# Reading a Greasy Groove with a Charged Edge: A Nanobody Against a Bacterial Cytoplasmic Protein

## The site and the starting binder

How does a small antibody domain hold a surface that is mostly oily but edged with charge? Greasy side chains must be covered closely, while polar and charged groups at the rim still need suitable partners. The target is a bacterial cytoplasmic protein, perhaps one domain of it; the binder is a nanobody. Every structure and binding outcome described here is computed, not measured.

Target sequence: MEKKVALFAFNGDPMCFVHVLLNALDMQTRGYNVKLVIEGSATRLIKTLAEPGAMFGELYQKVKQAGLIDAVCQACSAKMGTLQDAEAQGLPLNREMSGHPSMGHYRDEGYEIITF

Starting nanobody sequence: QVQLQESGGGLVQAGGSLRLSCAASGRTSGIIMTAWFRQTPGKEREFVAAIFSLGGITLYADSVKGRLTISRGNAKNTVSLQMNVLKPDDTAVYYCAAISLSDGEFSRYWGQGTQVTVSS

Structure prediction before any mutation:
Amino acid sequence: MEKKVALFAFNGDPMCFVHVLLNALDMQTRGYNVKLVIEGSATRLIKTLAEPGAMFGELYQKVKQAGLIDAVCQACSAKMGTLQDAEAQGLPLNREMSGHPSMGHYRDEGYEIITF
Amino acid sequence: QVQLQESGGGLVQAGGSLRLSCAASGRTSGIIMTAWFRQTPGKEREFVAAIFSLGGITLYADSVKGRLTISRGNAKNTVSLQMNVLKPDDTAVYYCAAISLSDGEFSRYWGQGTQVTVSS
Repeated sequence: MEKKVALFAFNGDPMCFVHVLLNALDMQTRGYNVKLVIEGSATRLIKTLAEPGAMFGELYQKVKQAGLIDAVCQACSAKMGTLQDAEAQGLPLNREMSGHPSMGHYRDEGYEIITF
Repeated sequence: QVQLQESGGGLVQAGGSLRLSCAASGRTSGIIMTAWFRQTPGKEREFVAAIFSLGGITLYADSVKGRLTISRGNAKNTVSLQMNVLKPDDTAVYYCAAISLSDGEFSRYWGQGTQVTVSS
């Protein structure tokens, strides 16, 4: 039985976000179907974590390379000034629910929602 | 407030092995990640491997997967890098780095480096 989780990261505090990234990788190694959704003020971090020499940049790159980032909130990225950064990284911008990703969509597809 | 000291570098023939060690001292209780980087002259430091406090999660650069192993050492506050099947391309200065969280702030610390030379 496949365990399906959608991790919604709202909090822009880098310490909180690092734990989301670590849990995403850990859950994947345990065989979970993991989808990471970057929301709220956490969308600010896609710029800072992608910069050369970023403190947790290697962790962020590993999460991206594993294909775990399923959605980045388009409205939130625009508000935080990181929309262009998300586009440059080829991240999956999502605006399906009034400019935001929909938790209901993930629930309809059988994902358990965990918010941070 | 954290000091890092690397050891175990040296000269080795291709195909050989070395074990690097990084000893942390000072305010070590806040360390959440210890990593190895390497640098050849004229190039930027390259990530090699990291180990996190959380669950012992490890990360490796693609260039070293299967040959290098990061682990916690036997001595308190040490991290080891086991390097097997060494290639001339592994020649570099290897630096230990640590990220610490103290009083709500992240800090990154570097060791002085240890030379690894792999002869063909």

Residues are numbered sequentially along each chain. On the target, helices supply Pro14, Met15, Val18, His19, Leu22, Asn23, Leu25, Asp26, Glu58, Leu59 and Lys62, and loops add Gly53, Ala54, Met55 and Phe56. The model cannot place the starting binder with confidence, so its contacts are unknown.

## The third loop and position 59

How would you characterise the impact on the bound state of two swaps in the binder's third loop (CDR3), phenylalanine in place of Ile99 and valine in place of Phe106?

The bound state is predicted to be destabilised, and the starting binder remains the best design so far. Neither version has a trustworthy pose, so no contact explains the drop. The pair trades bulk between two greasy positions, and neither swap can be blamed alone.

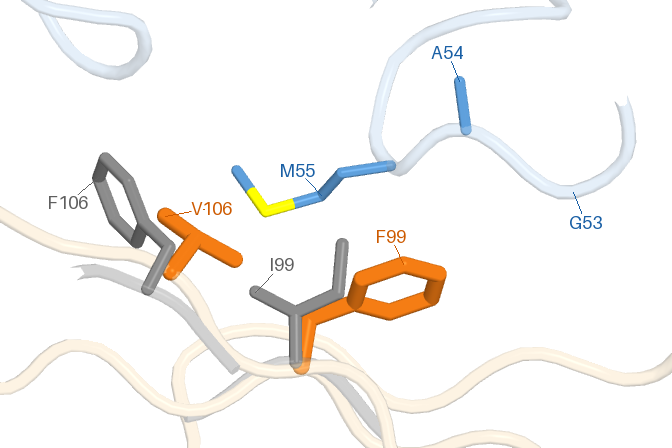
Phenylalanine in place of Ile99 and valine in place of Phe106, near target residues Gly53, Ala54 and Met55, with the old side chains gray, the new ones orange, the target's residues blue, and the old binder laid onto the new pose. In every panel, a dashed line is a polar contact in that particular model; the text goes by what most predictions agree on, which may be fewer bonds.

Would asparagine in place of Leu59, in the second loop (CDR2), hurt how this binder sticks to the target?

Yes, it's predicted to hurt, so Leu59 stays. This swap exchanges a greasy side chain for a polar one, but with no reliable pose before or after, the reason stays open.

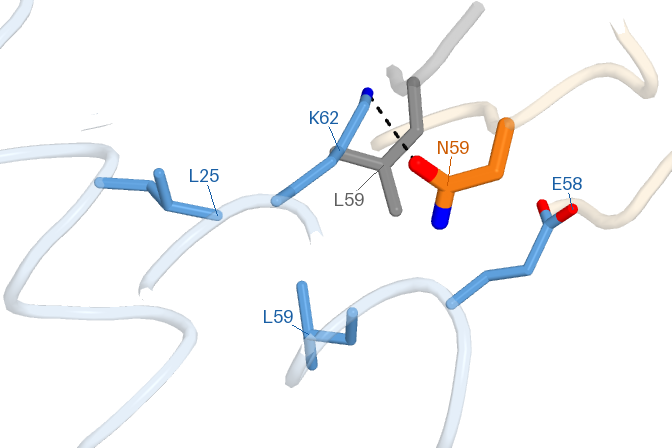
Asparagine in place of Leu59, near target residues Leu25, Glu58, Leu59 and Lys62.

What's the effect on binding to the target, of tryptophan in place of Ile99 together with valine in place of Phe106?

Negative, by prediction, and the starting binder is kept. Position 99 now carries an even larger aromatic ring, with the same loss of bulk at 106. Again neither pose is dependable, and contacts cannot explain the result.

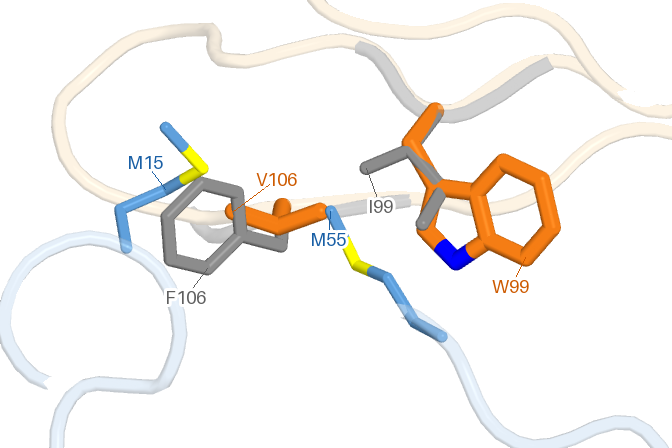
Tryptophan in place of Ile99 and valine in place of Phe106, near target residues Met15 and Met55, with the old binder laid onto the new pose.

## The second and first loops

How would you characterise the impact of tyrosine in place of Phe52, in the second loop, on the bound state?

The bound state is predicted to be stabilised, and this becomes the best design so far. The model now settles on a pose, in which Tyr52 lies against the target's Leu22, Phe56 and Leu59. Tyrosine keeps the aromatic ring and adds a hydroxyl, which probably suits a partly exposed spot; no hydrogen bond from it is seen.

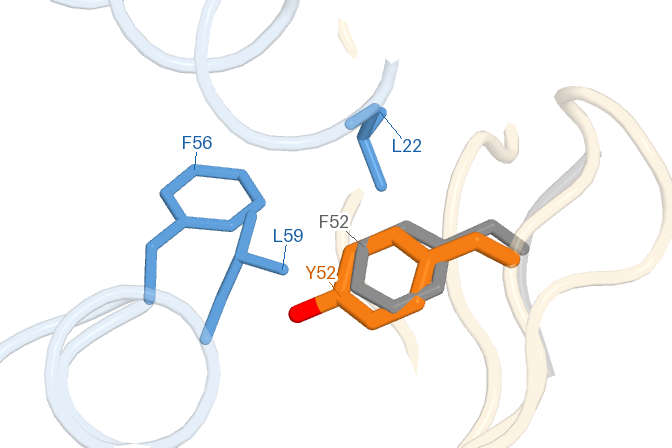
Tyrosine in place of Phe52, near target residues Leu22, Phe56 and Leu59.

Would tryptophan in place of Ile32, in the first loop (CDR1), and alanine in place of Gly55, in the second, hurt how this binder sticks to the target?

No, likely no real effect, and the Tyr52 design is carried on. Ile32 touches only the target's Phe56, whereas Trp32 also covers Met15, Val18 and His19. Ala55 merely grazes Asp26, where Gly55 has no steady contact. The added coverage brings no predicted gain here, a reminder that more contact need not mean tighter binding.

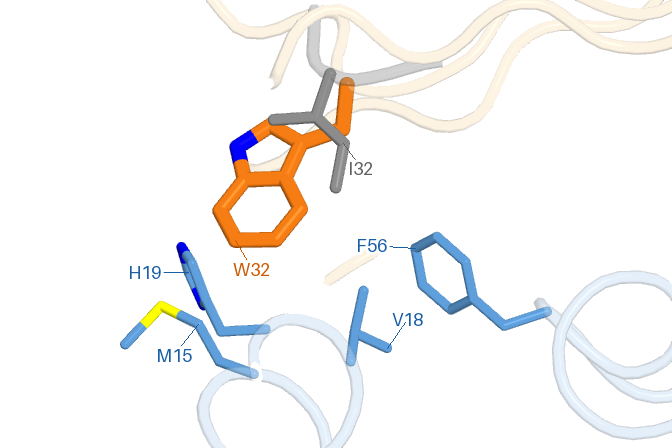
Tryptophan in place of Ile32, near target residues Met15, Val18, His19 and Phe56.

What's the effect on binding to the target, of tryptophan in place of Ile32 with valine in place of Ser107, in the third loop?

Negative, by prediction, so both original residues stay. Ile32's contact with Phe56 and Ser107's faint one with Met55 can no longer be relied on, because the pose is lost. Trp32 was tolerated in the previous design, which casts some suspicion on Val107, but the companion swaps differ and the case is not proven.

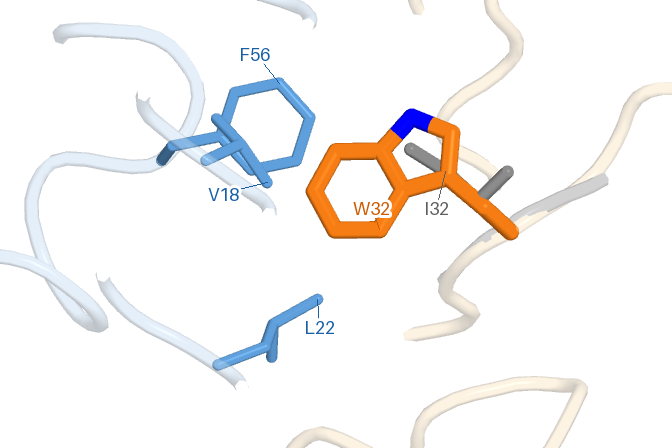
Tryptophan in place of Ile32, near target residues Val18, Leu22 and Phe56, with the variant laid onto the earlier design's pose.

How would you characterise the impact of proline in place of Ile32 and leucine in place of Ile99 on the bound state?

The bound state is predicted to be strongly destabilised, and the Tyr52 design still leads. Both isoleucines rest on the target's Phe56, and Ile99 also reaches Met55; the variant has no dependable pose. Proline's rigid ring may disturb the first loop, though the leucine could share the blame.

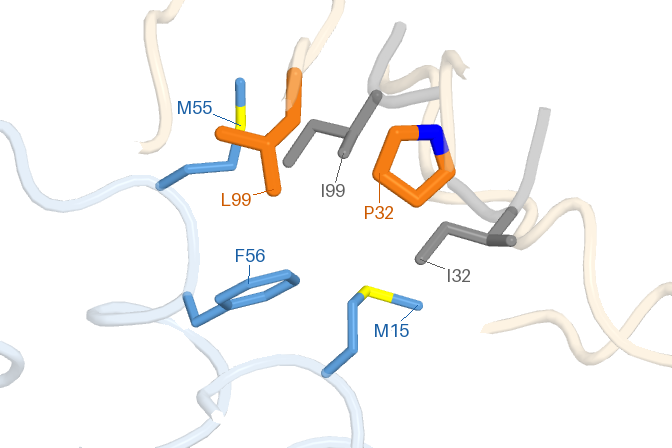
Proline in place of Ile32 and leucine in place of Ile99, near target residues Met15, Met55 and Phe56.

Would asparagine in place of Leu59, now tried beside Tyr52, hurt how this binder sticks to the target?

Yes, it's predicted to hurt badly, and Leu59 is retained. The binder's Leu59 packs against the target's Leu59 and Lys62, and the swap leaves no reliable pose. Losing greasy surface beside the target's leucine is a likely cost in this version of the binder.

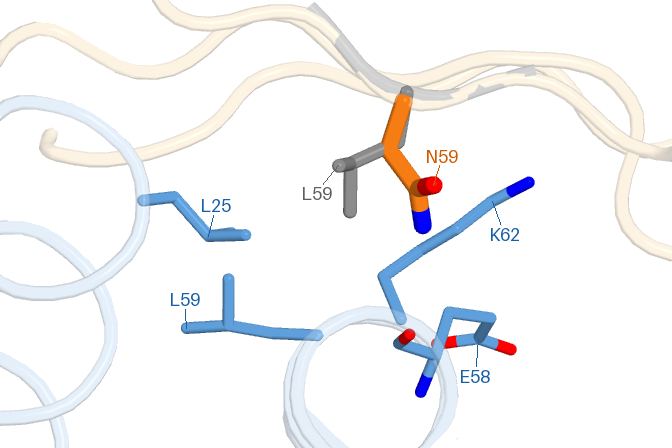
Asparagine in place of Leu59, near target residues Leu25, Glu58, Leu59 and Lys62, with the variant laid onto the earlier design's pose.

What's the effect on binding to the target, of tryptophan in place of Ile32 and glutamate in place of its neighbour Met33?

Positive, and by a large predicted margin: this is the new best design so far. Trp32 again spreads from Phe56 across Met15, Val18 and His19, a broad aromatic face on a mostly greasy patch. Met33 has no steady contact, and Glu33 only brushes Phe56. Trp32 brought no gain beside Ala55, so the pairing with Glu33 may matter, but Glu33 is never tested alone.

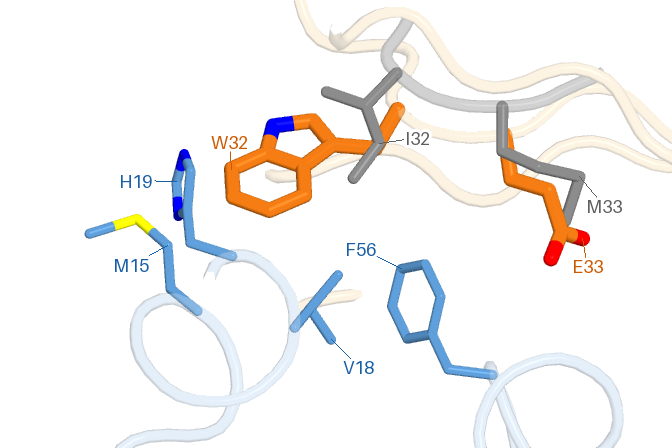
Tryptophan in place of Ile32 and glutamate in place of Met33, near target residues Met15, Val18, His19 and Phe56.

## The third loop beside the first and second

How would you characterise the impact of tyrosine in place of Phe106 and aspartate in place of Arg108, both in the third loop, on the bound state?

The bound state is predicted to be strongly destabilised, so the design with Trp32 and Glu33 stands. Phe106 nestles among Pro14, Met15, Met55 and Phe56, while Arg108's side chain hydrogen-bonds to the backbone of Gly53 and lies on Met55. No trusted pose survives. Aspartate is shorter and reverses the charge, so it probably cannot replace arginine; tyrosine's share is unclear.

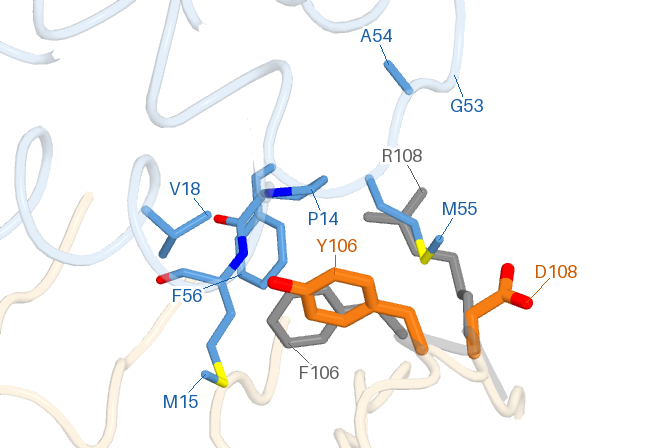
Tyrosine in place of Phe106 and aspartate in place of Arg108, near target residues Pro14, Met15, Val18, Gly53, Ala54, Met55 and Phe56, with the variant laid onto the earlier design's pose.

Would leucine in place of Glu33 and tryptophan in place of Ile99 hurt how this binder sticks to the target?

Yes, it's predicted to hurt badly, and neither swap is kept. Glu33's slight touch on Phe56 and Ile99's packing on Met55 and Phe56 both give way to an unreliable pose. Tryptophan may be too bulky for the space isoleucine fills, but the leucine changes at the same time.

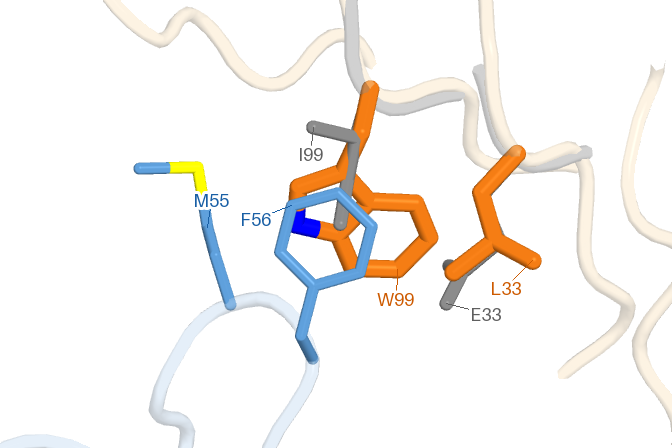
Leucine in place of Glu33 and tryptophan in place of Ile99, near target residues Met55 and Phe56, with the variant laid onto the earlier design's pose.

What's the effect on binding to the target, of tyrosine in place of Ile57 and glutamine in place of Leu59, both in the second loop?

Negative, and heavily so by prediction; Ile57 and Leu59 remain. Yet Tyr57 keeps Ile57's contact with Leu22 and adds Leu25. Gln59 gives up the target's Leu59 and Lys62, but gains Glu58 contact and a side-chain hydrogen bond to that residue's backbone. These contacts do not account for so large a loss.

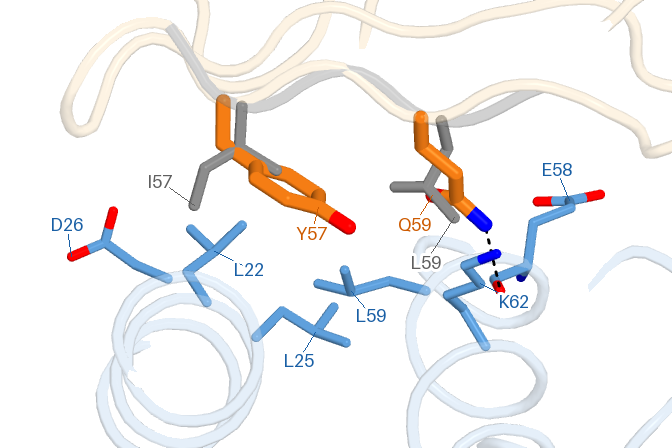
Tyrosine in place of Ile57 and glutamine in place of Leu59, near target residues Leu22, Leu25, Asp26, Glu58, Leu59 and Lys62.

How would you characterise the impact of methionine in place of Trp32 and tryptophan in place of Glu33 on the bound state?

The bound state is predicted to be strongly destabilised, and Trp32 and Glu33 stay. The broad contact of Trp32 with Met15, Val18, His19 and Phe56 is no longer dependable, nor is Glu33's light one. Methionine is greasy but lacks the wide aromatic face, a plausible part of the loss.

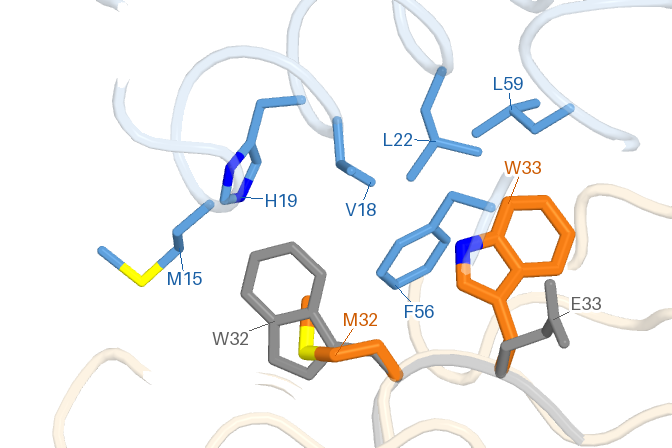
Methionine in place of Trp32 and tryptophan in place of Glu33, near target residues Met15, Val18, His19, Leu22, Phe56 and Leu59, with the variant laid onto the earlier design's pose.

## Position 33 and the charged edge

Would glutamine in place of Glu33 and aspartate in place of Ser102, in the third loop, hurt how this binder sticks to the target?

Yes, it's predicted to hurt, so the best design so far is unchanged. Gln33 still skims Phe56 and now Glu58 too, and the binder's Leu59 also comes to rest on Glu58. Position 102 has no steady contact either way. Nothing in these contacts explains the setback.

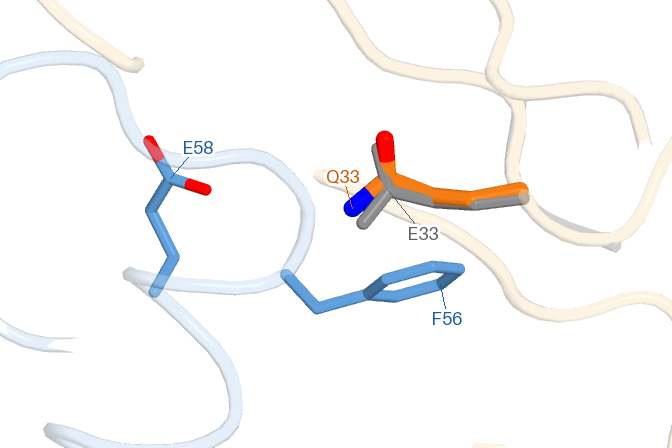
Glutamine in place of Glu33, near target residues Phe56 and Glu58.

What's the effect on binding to the target, of proline in place of Glu33 and glutamate in place of Arg108?

Negative, with a large predicted loss, and both residues are retained. The pose becomes unreliable, along with Arg108's hydrogen bond to the Gly53 backbone and its packing on Met55. As with aspartate, an acid here reverses arginine's charge, a likely problem, though proline may contribute.

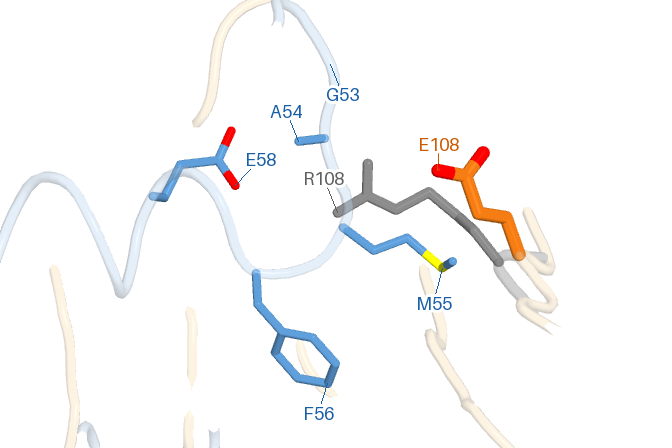
Glutamate in place of Arg108, near target residues Gly53, Ala54, Met55, Phe56 and Glu58, with the variant laid onto the earlier design's pose.

How would you characterise the impact of asparagine in place of Leu59 and valine in place of Leu101, in the third loop, on the bound state?

The bound state is predicted to be stabilised, and this design takes the lead. Asn59 leaves the target's Leu59 but keeps Lys62, and its side chain hydrogen-bonds to the backbone of Glu58. Val101 stays on Met15, as Leu101 did. Nearby, Ile57 reaches Leu25, and the backbone of Thr58 hydrogen-bonds to Lys62. A polar side chain plausibly suits this edge, but asparagine failed here before Trp32 and Glu33 were present, and Val101's share is unknown.

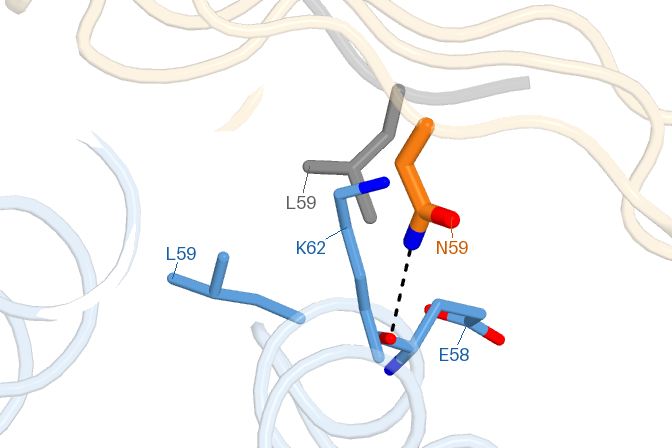
Asparagine in place of Leu59, near target residues Glu58, Leu59 and Lys62.

## The whole interface

That last design is the overall best, predicted to bind far better than the starting binder, and with a confidently modelled pose.

Final nanobody sequence: QVQLQESGGGLVQAGGSLRLSCAASGRTSGIWETAWFRQTPGKEREFVAAIYSLGGITNYADSVKGRLTISRGNAKNTVSLQMNVLKPDDTAVYYCAAISVSDGEFSRYWGQGTQVTVSS

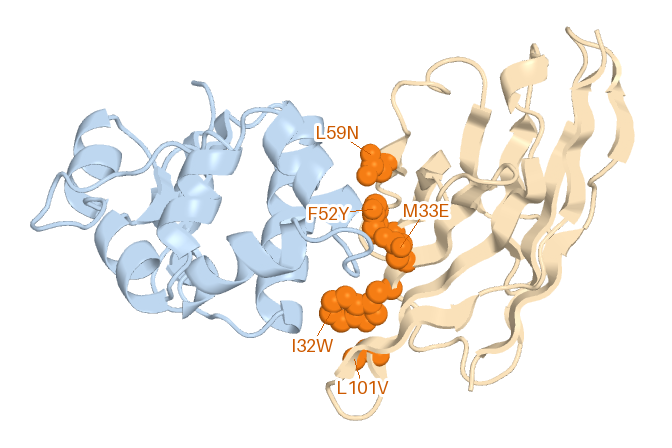
The whole final complex, with the target pale blue, the binder pale orange, and the side chains that differ from the start shown as orange spheres.

What, then, does this target want from a binder? The predictions favor aromatic and greasy side chains over the oily centre. Tyrosine at 52 has the clearest support, since it was tested alone against phenylalanine. Tryptophan at 32 offers the broadest cover, though its benefit appears only alongside Glu33. Isoleucine at 99 and phenylalanine at 106 are best left alone: every replacement tried fared worse, always with a partner swap. At 101, a compact greasy residue is enough to hold Met15.

At the rim, the predictions favor arginine at 108, and acids there are best avoided. Position 59 depends on its surroundings: asparagine works in the final design, but not in two earlier ones. Glutamate at 33 remains a puzzle. It outlasts leucine, tryptophan, glutamine and proline, all tested in pairs, yet it sits near the target's Glu58, a like charge that would normally repel. Keep it for now, and treat its role as an open question.